Client: The target is a DUF3301 domain-containing protein from Agarivorans. Its sequence opens with a greasy, aromatic stretch and runs straight into a cluster of arginines. How does a minibinder cover the one while accommodating the other?

Target: MDLLAIFLLTFIVMFFWRRRKDAERAQHLIKQKCKTLELQLLEVNFKQEKPQKMAGHWRWCRYYQFEFSSTGDSRYQGQLIMAGSQYKFELPVYRVGDDLYEG

Starting binder: NPYFDDYDFFRIQAEIFEALVEGRKGGDFRRRKREVLRRAREIASPEEVAIIELLLDLAEEALAQ

The predicted pose of the binder on its target:
């Protein structure tokens, strides 16, 4: 088995393993955010990945969309942006009773 | 609970490739292997380090032929 084949196989395994771990981390972060804000998490989906300037530096970013409910009758869509160890939530304005919140 | 970002991933992959090239040219592959693993332990998870070490061990055996 030549060295190039061994290298490429290892690269492919590590690449997909990292993608799987990132998705698991994203789901955990979204679940914890919804729990902290007392929101019902409905769905989590991977959206896209692209380079983006974050905190003054270009980073490879992965975007996750999630849907949640504040009162069981409403649906809102939030977004989680992950770049390596850093992450950022983007939440819409949402209602709980008569009050409005921004995440 | 991050392990390392994609930039560090590609940097370590480049260092692995450079080690393989140097070993192919008859350089000191064992020294390069130690350096790659030291750096990998600083920025990668233990599971990823194990994969890198396996690759480098297989390459060392192939170079010894």
């Amino acid at each position: 088995m030549d060295l190039l084949a061994i290298f490429l196989l290892t690269f492919i395994v590590m690449f997909f393993w990292r993608r799987r771990k990132d998705a698991e981390r994203a789901q955990h972060l979204i679940k914890q955010k919804c729990k902290t804000l007392e929101l019902q998490l409905l769905e989590v989906n991977f959206k896209q990945e692209k380079p983006q300037k974050m905190a003054g530096h270009w980073r490879w970013c992965r975007y996750y969309q999630f849907e949640f409910s504040s009162t069981g009758d409403s649906r809102y869509q939030g977004q989680l942006i992950m770049a390596g160890s850093q992450y950022k939530f983007e939440l819409p304005v949402y209602r709980v009773g008569d009050d409005l919140y921004e995440g | 609970n991050p392990y390392f970002d994609d930039y560090d991933f590609f940097r370590i992959q480049a260092e692995i490739f450079e080690a393989l090239v140097e070993g192919r040219k008859g350089g000191d592959f064992r020294r390069r292997k130690r350096e790659v693993l030291r750096r990998a332990r600083e920025i990668a998870s233990p599971e990823e380090v194990a994969i890198i070490e396996l690759l480098l061990d297989l390459a060392e055996e192939a170079l010894a032929q």

Consultant: It has to bury nonpolar surface without leaving charges stranded away from water. None of these binders has been made or assayed; all structures and outcomes are computed. The starting design has no reliably predicted placement on the target.

Client: In the first round, is the F9R variant a poorer binder than the start?

Consultant: Yes, it is predicted to be poorer, so the start remains the working design. A ring in the binder's first helix becomes a positive charge, which may suit an arginine-rich target badly. Neither version docks convincingly, so contacts cannot confirm that.

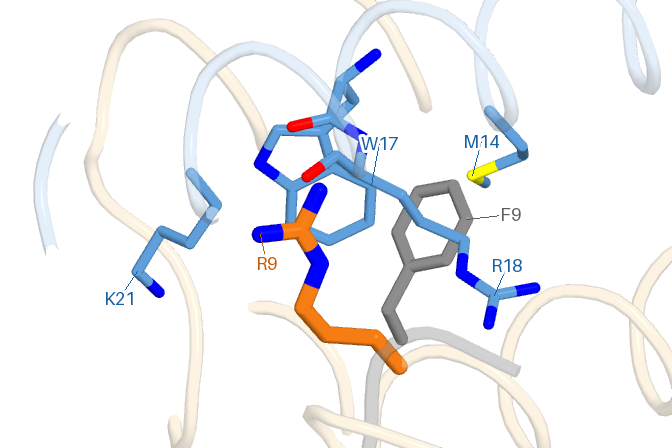
F9R near target M14, W17, R18 and K21, with the old binder overlaid on the new pose, the old side chain gray, the new one orange and target residues blue. Here and below, any dashes link polar atoms that lie close in one sampled model; the text counts only contacts that most of the models share.

Client: Does Q13Y with I16V bind more tightly or more loosely?

Consultant: More loosely, by prediction, and both are dropped. The first helix trades an amide for a bulky ring and shortens a nonpolar side chain. There is still no dependable pose, and neither change can be blamed alone.

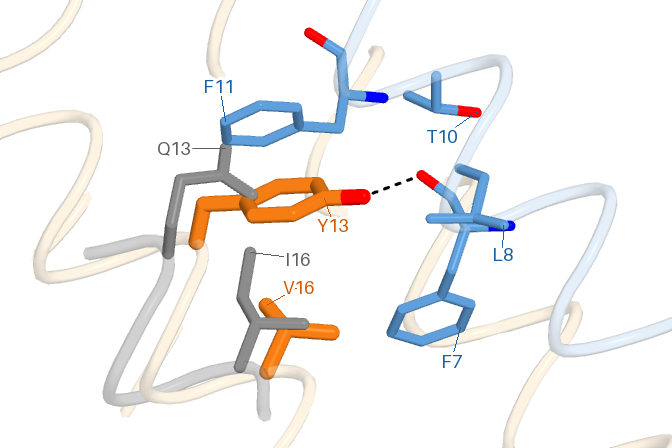
Q13Y and I16V near target F7, L8, T10 and F11, with the old binder overlaid on the new pose.

Client: Would you expect F9I to destabilise the complex?

Consultant: No, predicted stability stays about the same, and binder F9 is retained. Placement remains uncertain, but the contrast with arginine suggests that this position prefers a nonpolar side chain.

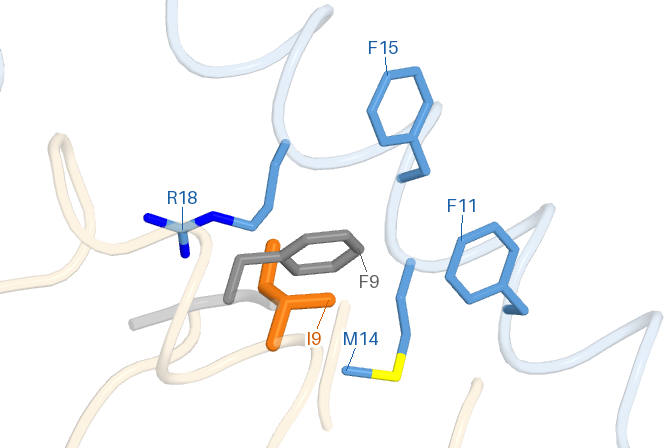
F9I beside target F11, M14, F15 and R18.

Client: Is binding lost with D8E?

Consultant: No, it is predicted to be preserved. The longer acid in the first helix keeps its charge and finds no consistent partner on the target. The working design is unchanged.

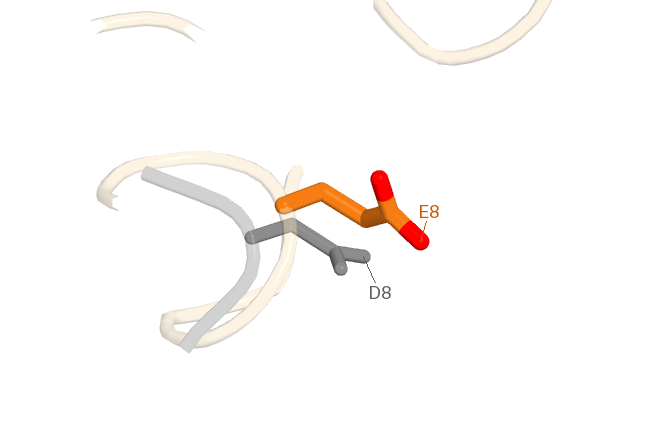
D8E, with no target residue near enough to draw.

Client: Assess whether F4M with E47V is likely to gain or lose affinity.

Consultant: It is predicted to gain, and both changes enter the working design. The binder now has a defined pose: M4, in its opening loop, makes a backbone hydrogen bond to target R18, and V47, in its third helix, rests against target W17. Valine plausibly suits that indole ring better than an acid does, though the credit cannot be divided between the changes.

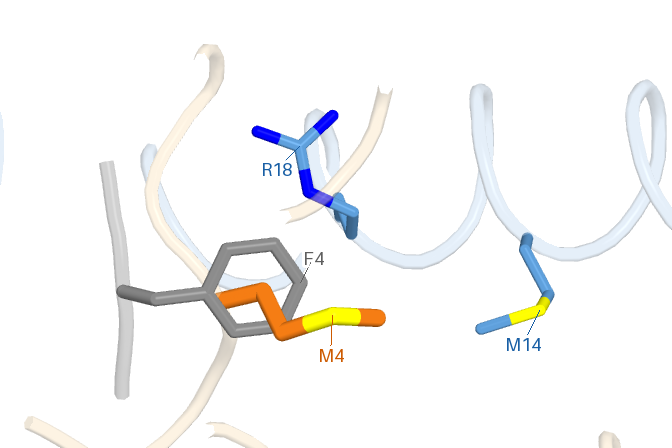
F4M beside target M14 and R18.

Client: Is S45Q a poorer binder than this working design?

Consultant: Yes, it is modelled as poorer, so serine stays. Binder S45 only grazes target W17, and glutamine holds no lasting contact. So small a loss explains little; perhaps this loop serine helps cap the start of the third helix.

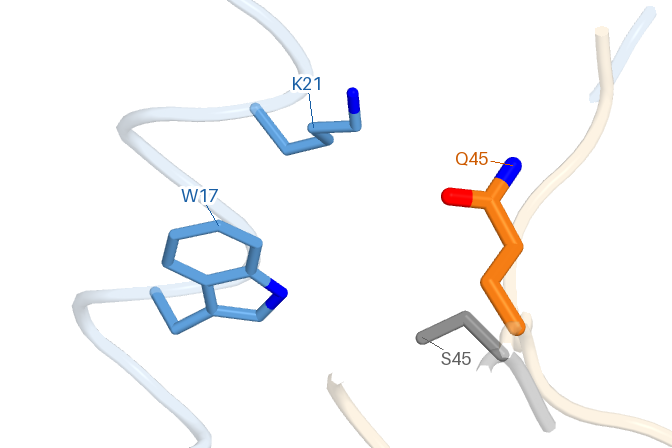
S45Q beside target W17 and K21.

Client: Does E48Q tighten or loosen binding?

Consultant: It loosens predicted binding greatly and is discarded. Binder E48, in the third helix, lies against target M14 and W17, whereas the variant has no trustworthy pose. Glutamine is nearly the same size, so the negative charge probably matters, with target R18 nearby.

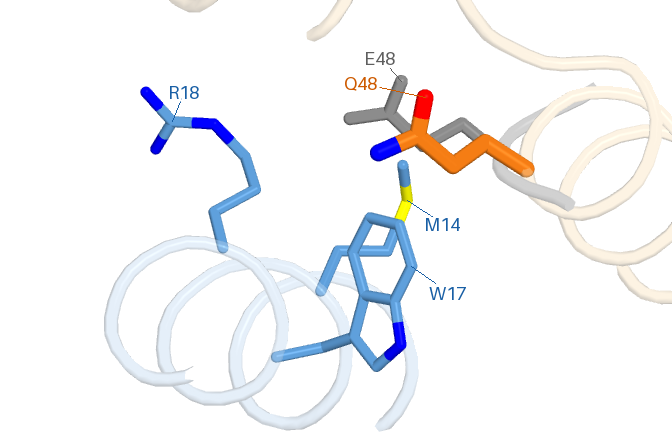
E48Q near target M14, W17 and R18, with the variant overlaid on the earlier pose.

Client: Would A62L destabilise the complex?

Consultant: No, computed stability is about level. Binder A62, late in the third helix, already meets target L3, and leucine also reaches target I6. The added contact brings no evident benefit, so alanine stays.

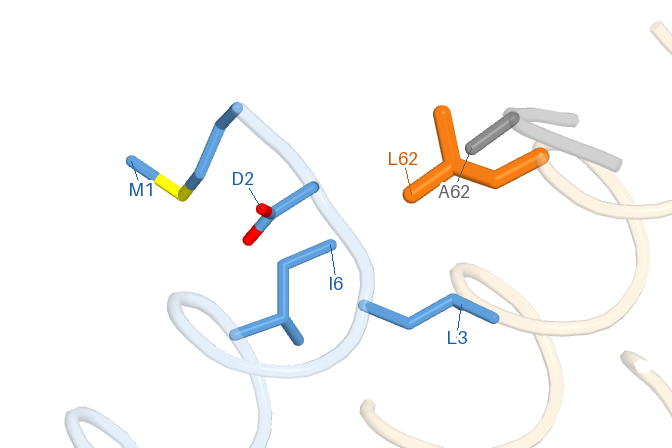
A62L beside target M1, D2, L3 and I6.

Client: Is binding lost with L55P?

Consultant: Yes, predicted binding declines, and leucine is kept. Binder L55 sits against target I6 and T10, while proline retains only T10. New contacts elsewhere, binder R24 with target L3 and binder I51 with target V13 and W17, do not compensate. Proline lacks a backbone amide hydrogen and may distort the third helix.

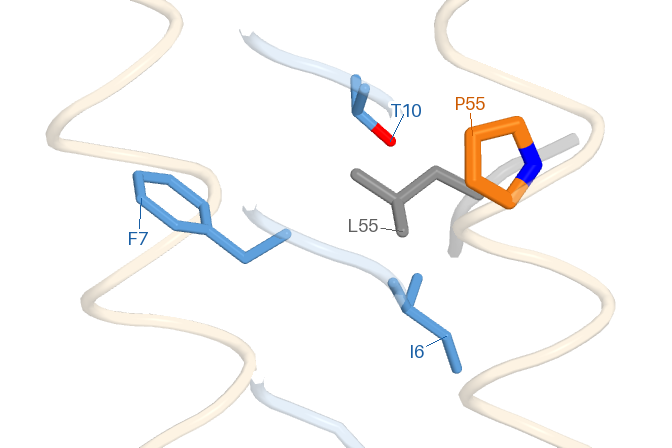
L55P beside target I6, F7 and T10.

Client: Is Y3E with R24L likely to gain or lose affinity?

Consultant: It is expected to lose a great deal, so neither is kept. Beforehand, binder Y3 in the opening loop only brushes target R25, and binder R24 in the first helix has no regular target partner. Afterwards, the binder cannot be placed reliably. Those sparse contacts do not explain so large a loss.

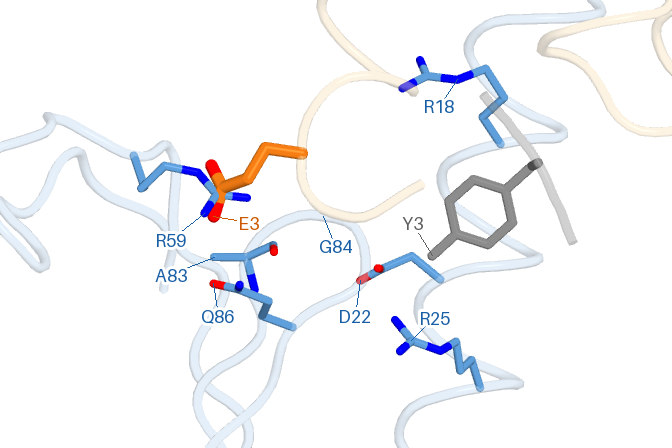
Y3E near target R18, D22, R25 and R59, with the variant overlaid on the earlier pose.

Client: Does F10H with L20F make a poorer binder?

Consultant: Yes, a far poorer one in the predictions, and both are rejected. In the first helix, binder F10 leans on target F11 and binder L20 on target F7; the variant loses its defined pose. Histidine may be too polar for this surface, or phenylalanine too bulky at position 20, but the round cannot separate them.

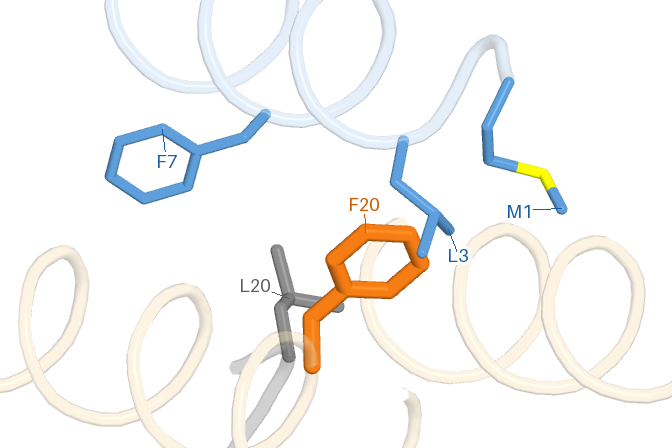
L20F near target M1, L3 and F7, with the variant overlaid on the earlier pose.

Client: Does Y3L bind more tightly or more loosely?

Consultant: More tightly, as modelled, and it joins the working design. Where tyrosine skims target R25, leucine nestles against target W17 and R18, presumably using the indole and the arginine's hydrocarbon stem. Binder P2 also gains contact with target S85, and binder F10 with target F15.

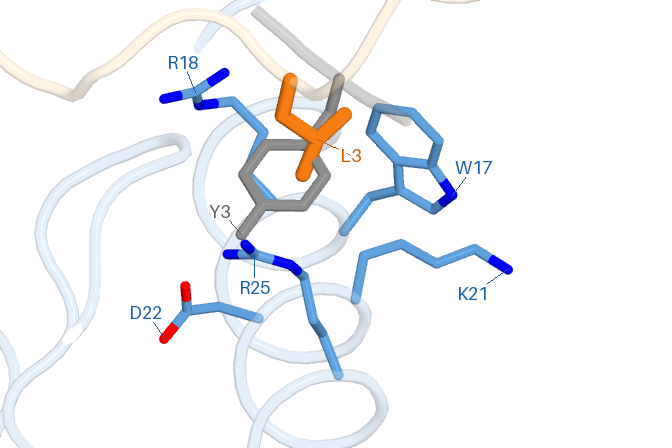
Y3L beside target W17, R18, K21, D22 and R25.

Client: Would you expect Q13L to destabilise the complex?

Consultant: Yes, the complex is predicted to be less stable, so glutamine stays. Binder Q13, in the first helix, spans target F7 and F11, while leucine meets only F11. Binder L3 picks up target K21, but binder L20, I52 and L55 lose target F7, M14 and I6, respectively. A greasier side chain seems to shift how both helices sit, even on a greasy surface.

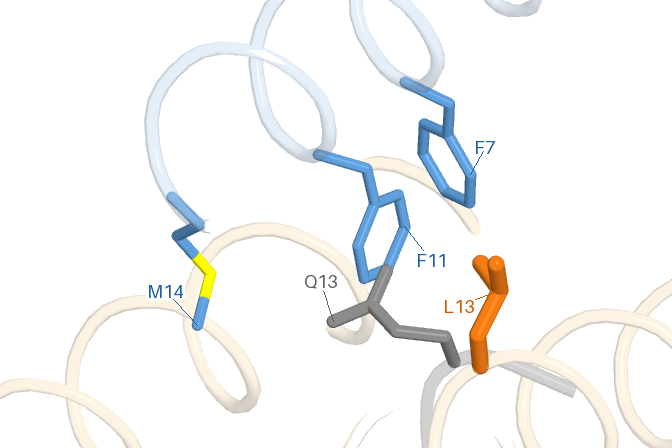
Q13L beside target F7, F11 and M14.

Client: Is binding lost with L3I in the binder?

Consultant: Yes, computed binding falls, and leucine remains. Isoleucine leaves target W17 and R18 for target R25, G84 and S85, and binder P2 loses target S85. The two side chains are isomers, so shape is the likely cause: branching next to the backbone may redirect the loop.

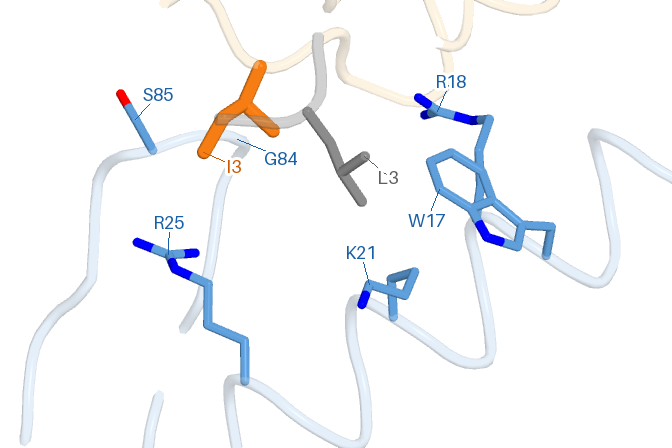
Binder L3I beside target W17, R18, K21, R25, G84 and S85.

Client: Assess whether Y7E with L58Y gains or loses affinity.

Consultant: It is expected to gain, and both are carried forward. In the first helix, binder Y7 lies across target W58, R59 and W60; glutamate instead forms a salt bridge with R59 and a hydrogen bond to the W60 backbone. In the third helix, binder L58 hardly reaches target I6, whereas tyrosine covers target L3 and I6. Binder L3 also gains target K21, while binder P2 loses target S85. Charge pairing, broader packing or both could be responsible.

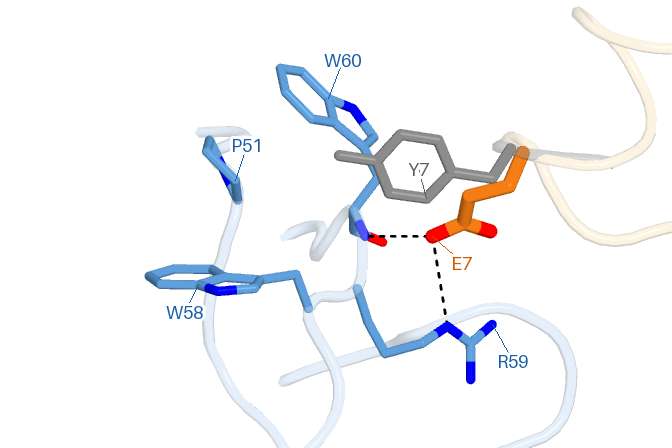
Y7E beside target P51, W58, R59 and W60.

Client: Is the M4F variant a poorer binder than the working design?

Consultant: Yes, it is predicted to be far poorer, so methionine stays. Restoring phenylalanine removes the backbone hydrogen bond to target R18 with nothing steady in its place, and binder L3 loses target W17, R18 and K21. Methionine probably permits a loop shape that positions both the backbone and the neighbouring leucine.

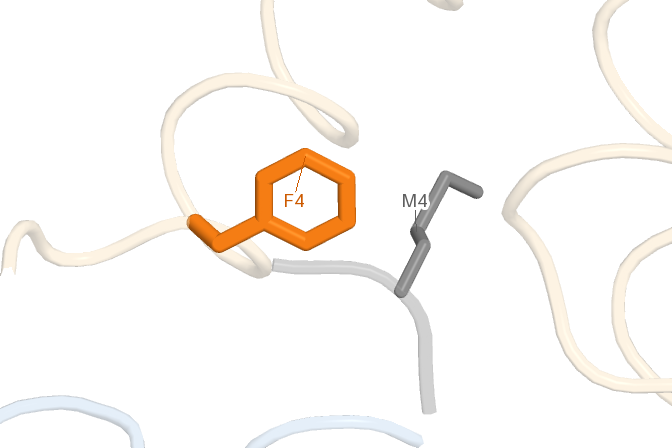
M4F, with the old binder overlaid on the new pose and no target residue near enough to draw.

Client: Which design comes out best overall?

Consultant: The one carrying Y3L, F4M, Y7E, E47V and L58Y. It is predicted to bind far better than the start, with a confidently modelled interface.

Final binder: NPLMDDEDFFRIQAEIFEALVEGRKGGDFRRRKREVLRRAREIASPVEVAIIELLLDYAEEALAQ

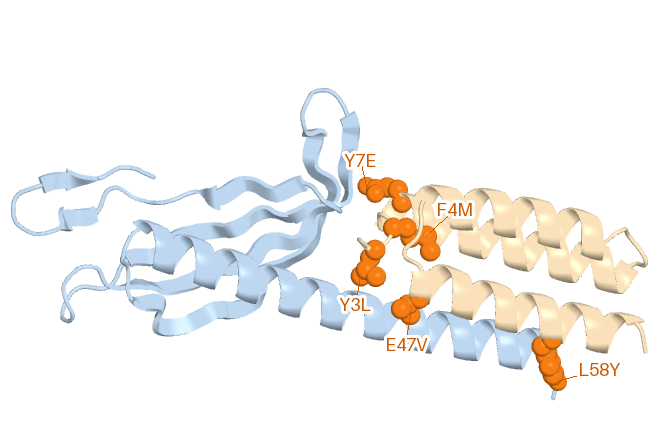
The whole final complex, with the target pale blue, the binder pale orange and side chains that differ from the start as orange spheres.

Client: So what does this target want from a binder?

Consultant: The predictions favor two largely nonpolar helical faces along the target's greasy helix. On the binder's first helix, F9, F10, I16, F17 and L20 together cover target L4, F7, F11, M14 and F15, joined by binder Q13, which fares better than leucine. On the third, V47, I51, L55, Y58, A62 and L63 follow the target from W17 back to L3.

They also favor acids facing the arginines: binder D6 and E48 pair with target R18, and binder D5 and E7 with target R59. Of these, only E48 is probed alone. In the binder's opening loop, they prefer leucine at position 3, against target W17, R18 and K21, and methionine at position 4.

On the binder, they argue against neutralising E48, or placing isoleucine at 3, phenylalanine at 4, arginine at 9, glutamine at 45 or proline at 55. Extra nonpolar bulk is no dependable gain; the predictions favor side chains whose shape and charge match their own patch of the target.